# Substitutions in a minibinder designed against Nup50

The starting design was a 93-residue minibinder directed at the nuclear pore complex protein Nup50. All structures and the effects of each sequence change were inferred by computation, not measured.

Target sequence: MEREETDEPPKVDVKEVKEDDAFYSKKCKLFYKKDSEFKEKGVGTLHLKKSNDDKVQLLIRADTNLGHILLNILLQASLHVSRLGKNNVMVVCVPNPPVDEKNPSSPVPLLIRVKTSEDADQLHQLLEEKKA

Starting binder sequence: QREFTLEQYREYIRIIKEIYRAMLRASANGEAEAEEAANFNQDGVNLYAVYYAAAAAGGEASEERRRAFRRRLRRKLAELDRLEREVERRLRQ

A model of the two together, with the target as the first chain:
């Protein structure tokens, strides 16, 4: 069985799974730290939503037809949020779903990459405000 | 809502310290590829801003900003060291 080789990443015409009660949404790419590298988890849309308890949910769904959940956490005051590079926001959390089946309850640095540095500033500020 | 256990919190502190140490190394070395190893602190220090300003401006002002950044990181590391010792003490109870 042979596979066709291509130099370009696959192009996917995807529908964003809507989160009707989100007060903020932004396209992003999610990475997680493994060993000494950040590895790509997926491309999707980050949503911030109020939950029933006045807490804020951070939800990232993949931009695939199935809209798999890439990250689903509640913001807490202890959440480390910082800028990294031109257009990334880093958070350190126990990821849900886990990224490491052997250590599912360990905190992990994640990078959320957005299109522009201005978008990263906006997301960073918003996460700091809403985690409190 | 879901709080860290003491074990998770100790690991979290160690991760943040490792990130700050990586930032110190990158800042001291002037390496442009620090992004993989470095993270920014929310306390008004943004490594992107310091790093970008250094690349754009150059010269003495750039170095002064990098020194200030490293001083802030060292203070944060000292605070985290104290916190880690407290958590480790509580874990031994």
């Amino acid at each position: 069985m042979e596979r066709e080789e291509t130099d370009e990443p696959p192009k996917v015409d995807v529908k964003e799974v809507k989160e009707d009660d989100a007060f903020y949404s932004k396209k992003c790419k999610l990475f997680y730290k493994k060993d000494s590298e950040f590895k790509e988890k997926g491309v999707g849309t980050l949503h911030l939503k109020k939950s029933n308890d006045d807490k804020v949910q951070l939800l990232i769904r993949a931009d695939t037809n199935l809209g798999h959940i890439l990250l689903n956490i509640l913001l807490q005051a202890s959440l480390h949020v910082s800028r990294l590079g031109k257009n990334n926001v880093m958070v350190v959390c126990v990821p849900n779903p886990p990224v490491d089946e052997k250590n599912p309850s360990s905190p992990v640095p994640l990078l959320i990459r957005v299109k522009t540095s201005e978008d990263a500033d906006q997301l960073h500020q918003l996460l700091e405000e809403k985690k409190a | 809502q879901r709080e860290f256990t003491l074990e998770q919190y100790r690991e979290y502190i160690r991760i943040i310290k490792e990130i700050y140490r990586a930032m110190l190394r990158a800042s001291a070395n002037g390496e442009a590829e620090a992004e993989e190893a470095a993270n920014f602190n929310q306390d008004g220090v943004n490594l992107y801003a310091v790093y970008y300003a250094a690349a754009a401006a150059g010269g003495e002002a750039s170095e002064e900003r990098r020194r200030a950044f490293r001083r802030r990181l060292r203070r944060k590391l000292a605070e985290l060291d104290r916190l880690e010792r407290e958590v480790e003490r509580r874990l031994r109870q």

The binder's first helix lay across the target's strands and adjoining loops. Its Tyr12, Ile15, Ile16 and Ile19 covered a patch formed by target His80, Met90, Val92, Pro107 and Pro109, with Gln8 and Glu11 adding hydrogen bonds nearby. The binder's N-terminus reached target Gln76 and Val94, and its loop residue Phe40 rested on target Leu84. Each design was made from, and compared with, the best so far, called the template.

## Q8R/Q42E

Binder Gln8 hydrogen-bonded to the backbone of target Ser105, while loop residue Gln42 had no steady contact. The pair appeared to lower predicted affinity. No reliable pose emerged. The longer arginine may have disrupted the hydrogen bond, but the two substitutions could not be separated.

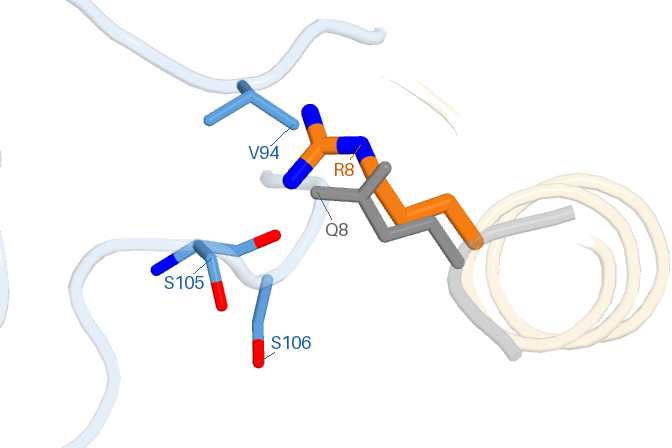
Q8R on the template's pose near target Val94, Ser105 and Ser106, with the old side chain gray, the new one orange and target residues blue. These views use one predicted model apiece and draw its polar contacts as dashes; the text follows the consensus of the predictions, so the two can differ.

## E3L/N39D

Binder Glu3 and Asn39 lay in loops, neither in regular contact with the target. The computed effect on binding was neutral. Leu3 grazed target Gln76, and Asp39 remained free. In a shifted pose, added packing by binder Ile19 and Val45 may have been offset by binder Asp43 approaching the like-charged target Glu40.

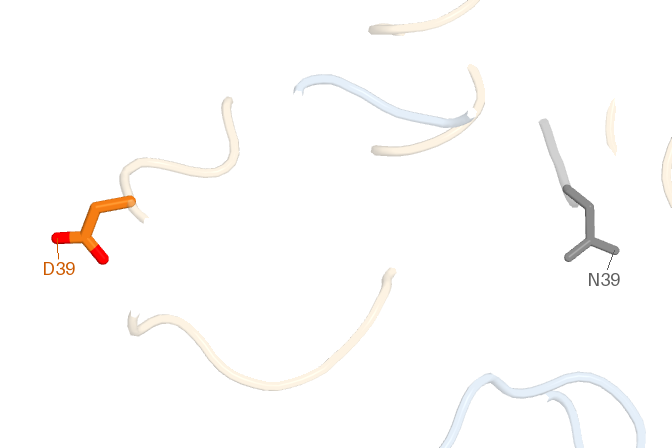
N39D with the old binder laid onto the new pose and no target residue near enough to draw.

## Y20F/Q42G

Tyr20, in the binder's first helix, only brushed target His80, and Gln42 had no lasting contact. This form was predicted to grip the target about as tightly as the template. The pose shifted, with Phe20 packing on His80 and Gly42 skimming target Lys29 and Arg113. Neither the tyrosine hydroxyl nor the glutamine side chain seemed essential.

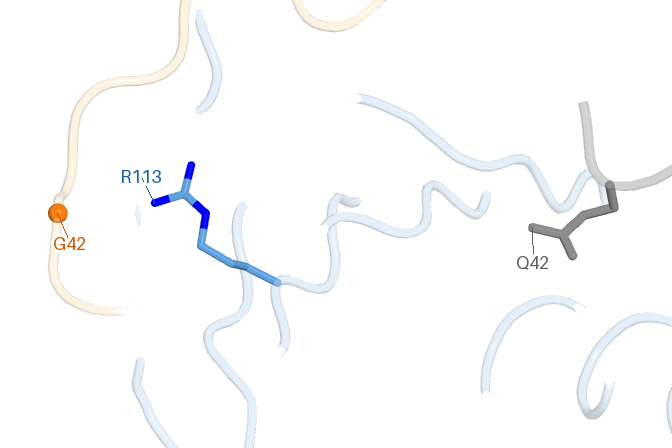
Q42G near target Arg113, with the old binder laid onto the new pose.

## I15F/N41P

Binder Ile15 packed against target Val92, Pro107 and Pro109, whereas Asn41 had no stable partner. The variant showed reduced binding in the prediction. Its placement was uncertain. A phenyl ring may have fitted the nonpolar patch less well than isoleucine, or proline may have restricted the loop.

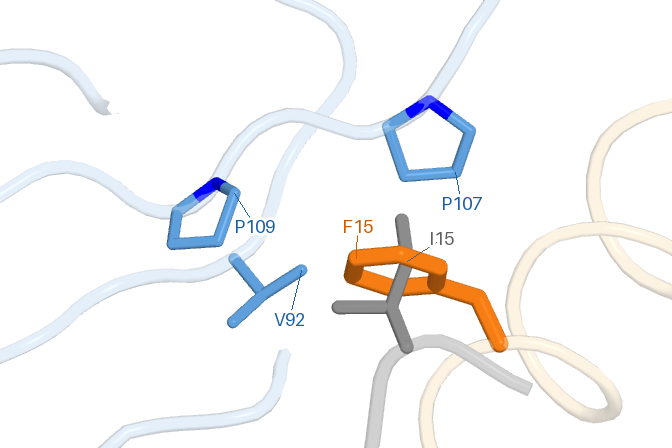
I15F beside target Val92, Pro107 and Pro109.

## E11L/I16Y

Binder Glu11 hydrogen-bonded to target Ser106 and packed on it and Pro107, while Ile16 lay against target His80 and Val92. Predicted binding was greatly weakened relative to the template. No dependable pose was found. Leucine cannot form the side-chain hydrogen bond, and tyrosine may have been a poor match for the isoleucine site.

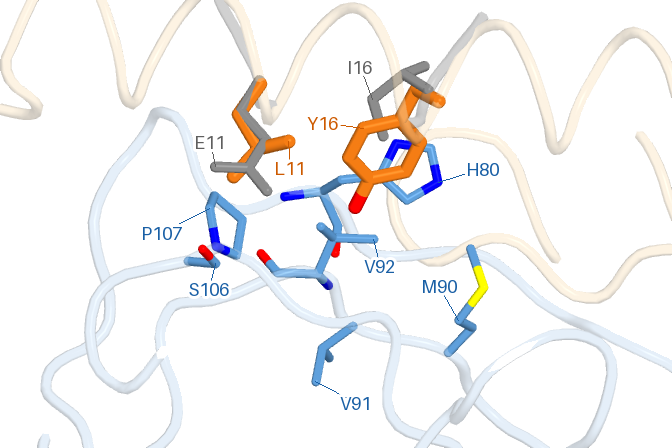
E11L/I16Y on the template's pose, near target His80, Met90, Val92, Ser106 and Pro107.

## E3D/I15D

This design shortened the binder's free Glu3 and replaced Ile15, which lay on target Val92, Pro107 and Pro109. It would seem that the pair left predicted affinity far lower. The complex could not be placed with confidence. Aspartate at 15 was the likelier cause, since burying a charge against nonpolar groups is costly and aspartate also suits helices poorly.

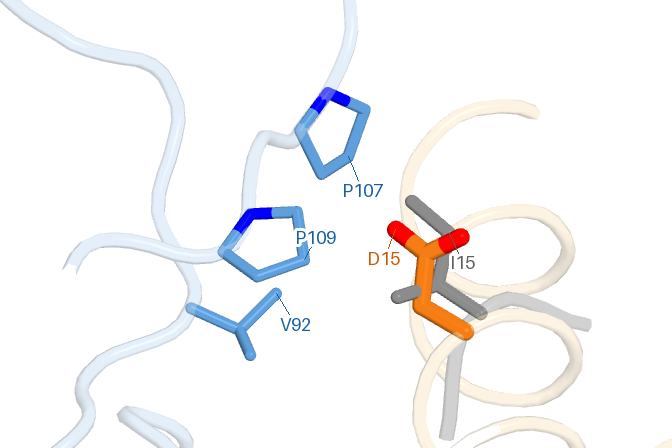
I15D on the template's pose, beside target Val92, Pro107 and Pro109.

## M23R/A38G

Neither Met23, in the binder's first helix, nor its loop residue Ala38 touched the target consistently. The computed effect was favorable for binding, and this design became the template. The pose shifted, and Arg23 hydrogen-bonded to the backbone of target Arg83. Arginine's long hydrogen-donating side chain may have extended the interface, while Gly38, still without a contact, may have let the loop bend more freely.

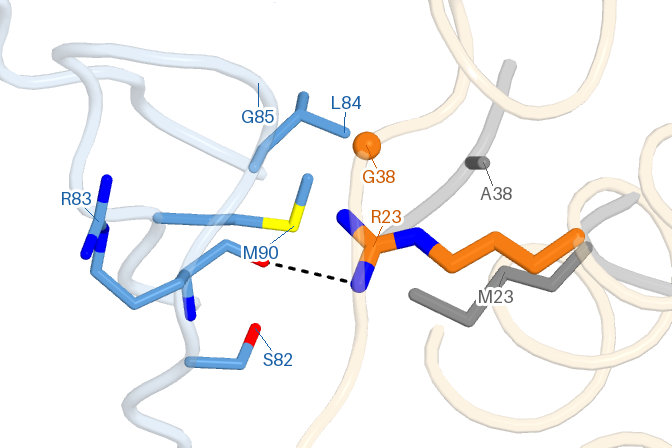
M23R/A38G near target Ser82, Arg83, Leu84, Gly85 and Met90.

## Y12D/I16M

Binder Tyr12 hydrogen-bonded to the backbone of target Ser78 and His80 and packed on His80, Val92 and Pro107. Binder Ile16 shared His80 and Val92. This form was expected to grip the target much less tightly. It had no trustworthy pose. Aspartate has neither tyrosine's reach nor its packing surface, which probably mattered more than the milder change to methionine.

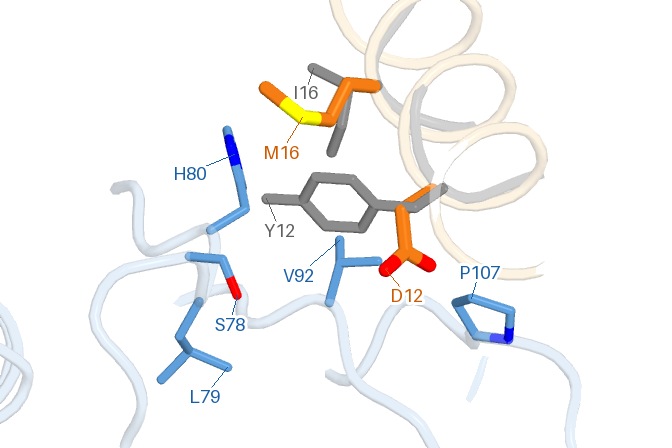
Y12D/I16M on the template's pose, near target Ser78, His80, Val92 and Pro107.

## F4N/R23K

Binder Phe4 rested on target Val94 and Pro107, and Arg23 bonded to the backbone of target Arg83. The variant showed sharply reduced binding in the prediction. No pose was well defined. Polar asparagine probably gave up nonpolar packing, and lysine, though still positive, may not have reproduced arginine's hydrogen bond.

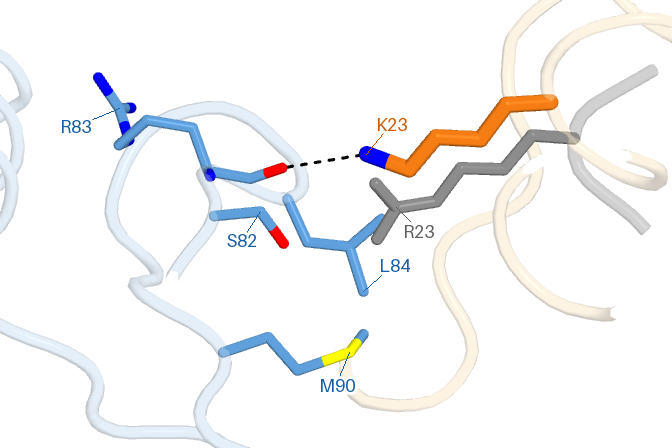
R23K near target Ser82, Arg83, Leu84 and Met90.

## E3P/Y12W

Binder Glu3 now grazed target Gln76, while Tyr12 made its two backbone bonds and packed on target His80, Val92 and Pro107. Computed binding was weakened relative to the template. In a shifted pose, Pro3 made no steady contact. Trp12 kept the bond to target Ser78 but lost the bond to His80 and the packing on Val92, suggesting that aromatic bulk could not replace tyrosine's shape and hydroxyl.

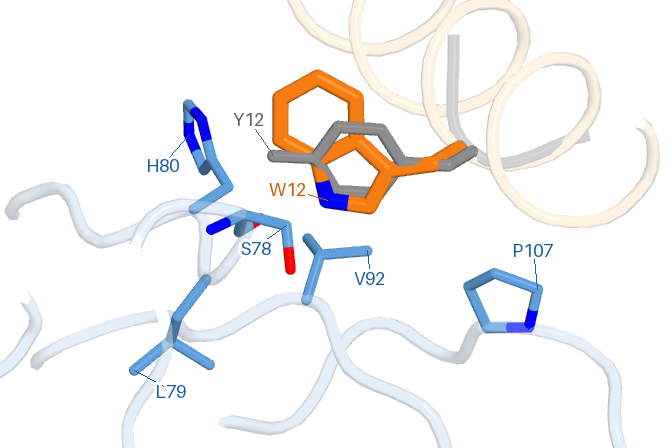
Y12W beside target Ser78, Leu79, His80, Val92 and Pro107.

## E36D/D43P

Glu36 and Asp43, both in the binder's long loop, lacked persistent contacts. The pair appeared to raise predicted affinity and was carried into the template. As the pose shifted, Asp36 packed on target Gly85 and Lys86 and hydrogen-bonded to the Lys86 backbone, while Pro43 brushed target Phe31 and Glu40. Binder Phe40 gained target Lys27 and Cys28, and binder Ile19 gained target Pro109, although Ile15 left target Val92. The shorter acid may have fitted the target loop better, and proline may have stiffened the binder while removing a negative charge near target Glu40.

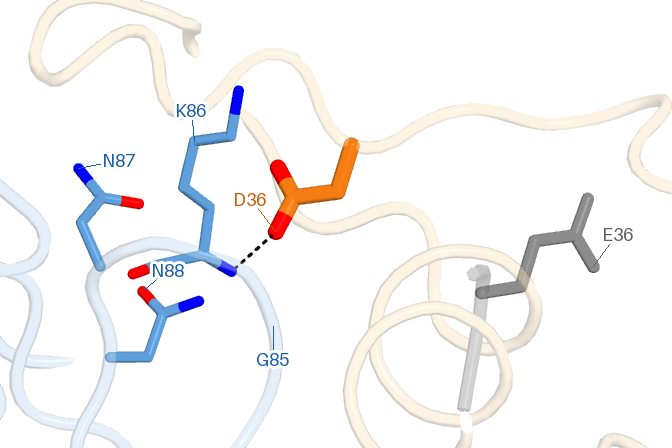
E36D near target Gly85, Lys86, Asn87 and Asn88, with the old binder laid onto the new pose.

## F4W/A54W

Binder Phe4 packed on target Val94 and Pro107, and Ala54, in the second helix, had no regular contact. The predicted effect was unfavorable for binding. Trp4 kept both partners and added target Cys93, Trp54 found none, and the binder adopted a different pose. The local contacts did not explain the loss.

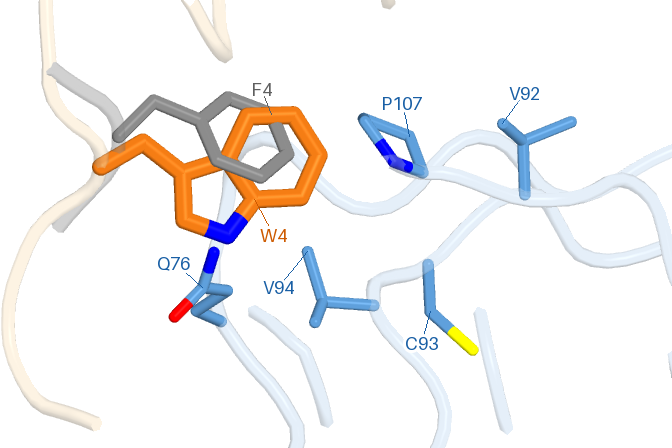
F4W near target Gln76, Val92, Cys93, Val94 and Pro107.

## I16S/V50F

Binder Ile16 lay against target His80 and Val92. Val50, in the second helix, packed on target Leu84 and Gly85 and shared a backbone hydrogen bond with Gly85. This form was predicted to hold the target less tightly. Neither new residue kept a steady contact, and binder Gln42 lost its backbone bond to target Lys29. Serine was probably too small and polar, and phenylalanine too large for the close approach to Gly85. New packing by binder Val45 and Tyr51 evidently did not compensate.

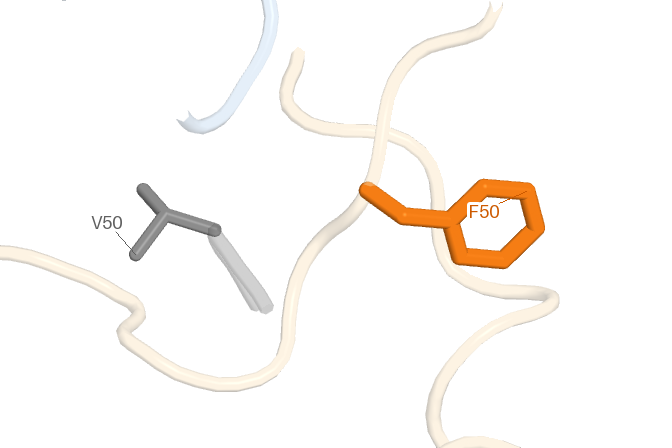
V50F with the old binder laid onto the new pose and no target residue within drawing range.

## Q42A/V45I

Binder Gln42 made backbone hydrogen bonds to target Lys29 and Arg113, and Val45 packed on target Phe31 and Phe38. The variant showed essentially unchanged binding in the prediction. Ala42 kept both bonds, as main-chain interactions allow. Ile45 additionally reached target Leu111, a gain perhaps cancelled by binder Val50 losing its packing on target Gly85.

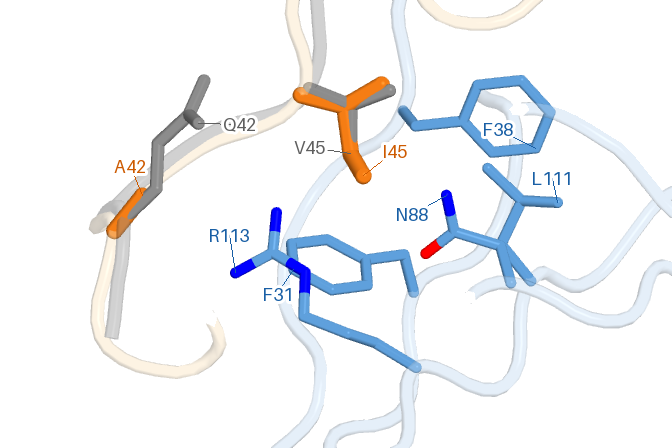
Q42A/V45I near target Phe31, Phe38, Asn88, Leu111 and Arg113.

## L47V/Y48A

In the binder's second helix, Leu47 packed on target Phe38, while Tyr48 had no stable contact. Predicted binding improved relative to the template, which this design replaced. Val47 still met Phe38, and Ala48 remained free, so the contacts did not account for the gain. Smaller side chains may have let the helix settle more comfortably.

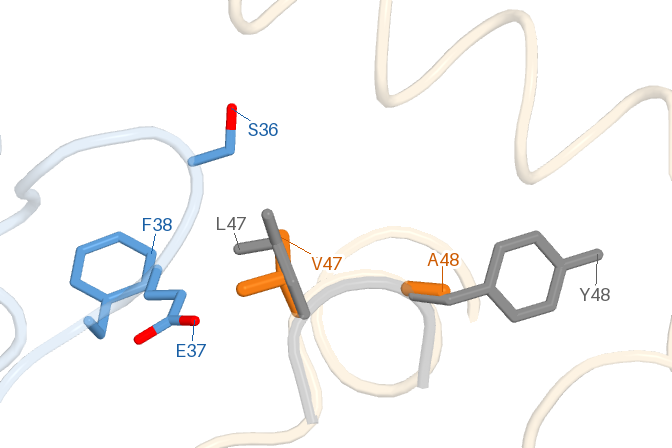
L47V/Y48A near target Ser36, Glu37 and Phe38.

## F4M/N39D

Binder Phe4 covered target Val94 and Pro107, and Asn39 now made a backbone hydrogen bond to target Arg113. The pair seemed to leave predicted affinity where it was. Met4 retained only Val94, and Asp39 just touched target Asn87 and Arg113. Binder Arg23 regained its bond to the target Arg83 backbone, possibly balancing these losses.

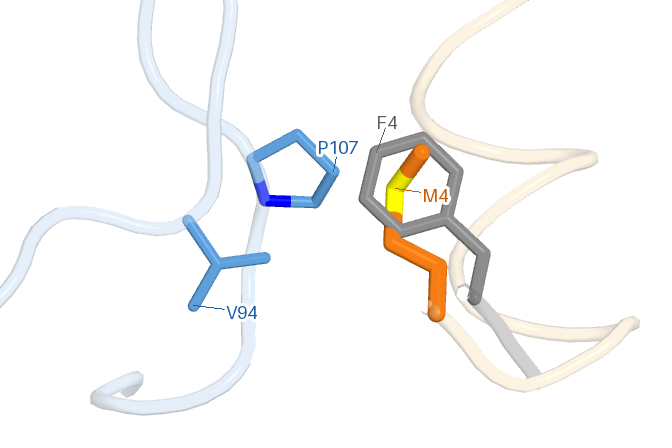
F4M beside target Val94 and Pro107.

## The final design and the target's preferences

The best design carried M23R/E36D/A38G/D43P/L47V/Y48A. It was predicted to bind far better than the starting design, with a confidently modelled interface.

Final binder sequence: QREFTLEQYREYIRIIKEIYRARLRASANGEAEAEDAGNFNQPGVNVAAVYYAAAAAGGEASEERRRAFRRRLRRKLAELDRLEREVERRLRQ

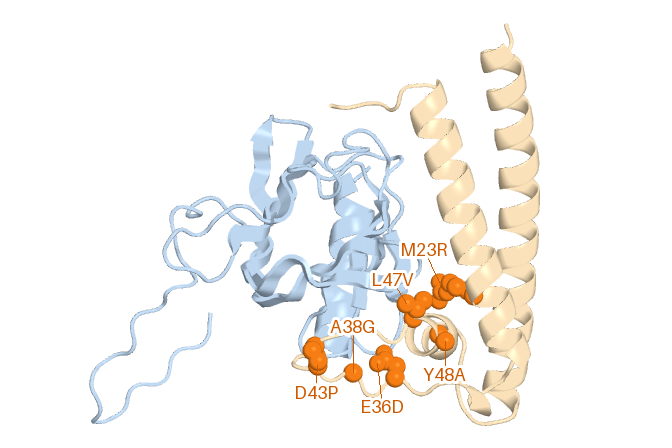
The final complex, with the target pale blue, the binder pale orange and side chains that differ from the start shown as orange spheres.

Because substitutions came in pairs, preferences at single positions remain inferences. Along the binder's first helix, the predictions favored tyrosine at 12 and branched nonpolar residues at 15 and 16, facing the patch around target His80, Val92 and the prolines. Ile19 extended this surface to target Met90. Gln8 and Glu11 supplied hydrogen bonds at its edge, and Arg23 ended up against target Leu84. Position 4 accepted phenylalanine or methionine against target Val94.

In the binder's long loop, the favored arrangement had Asp36 bonding to target Lys86, glycine at 38, proline at 43, and Phe40 packed against target residues 27–29 and 113–115. Much of the attachment came from the binder's backbone, which bonded to target Lys29, Asn87 and Arg113, and positions 39 and 42 tolerated some side-chain change. Compact nonpolar residues suited binder positions 45 and 47 against target Phe38, and position 50 against target Leu84 and Gly85.

The predictions disfavored designs with acidic residues at binder position 12 or 15, small polar residues at 4 or 16, or larger aromatics at 4, 12, 15, 16 or 50.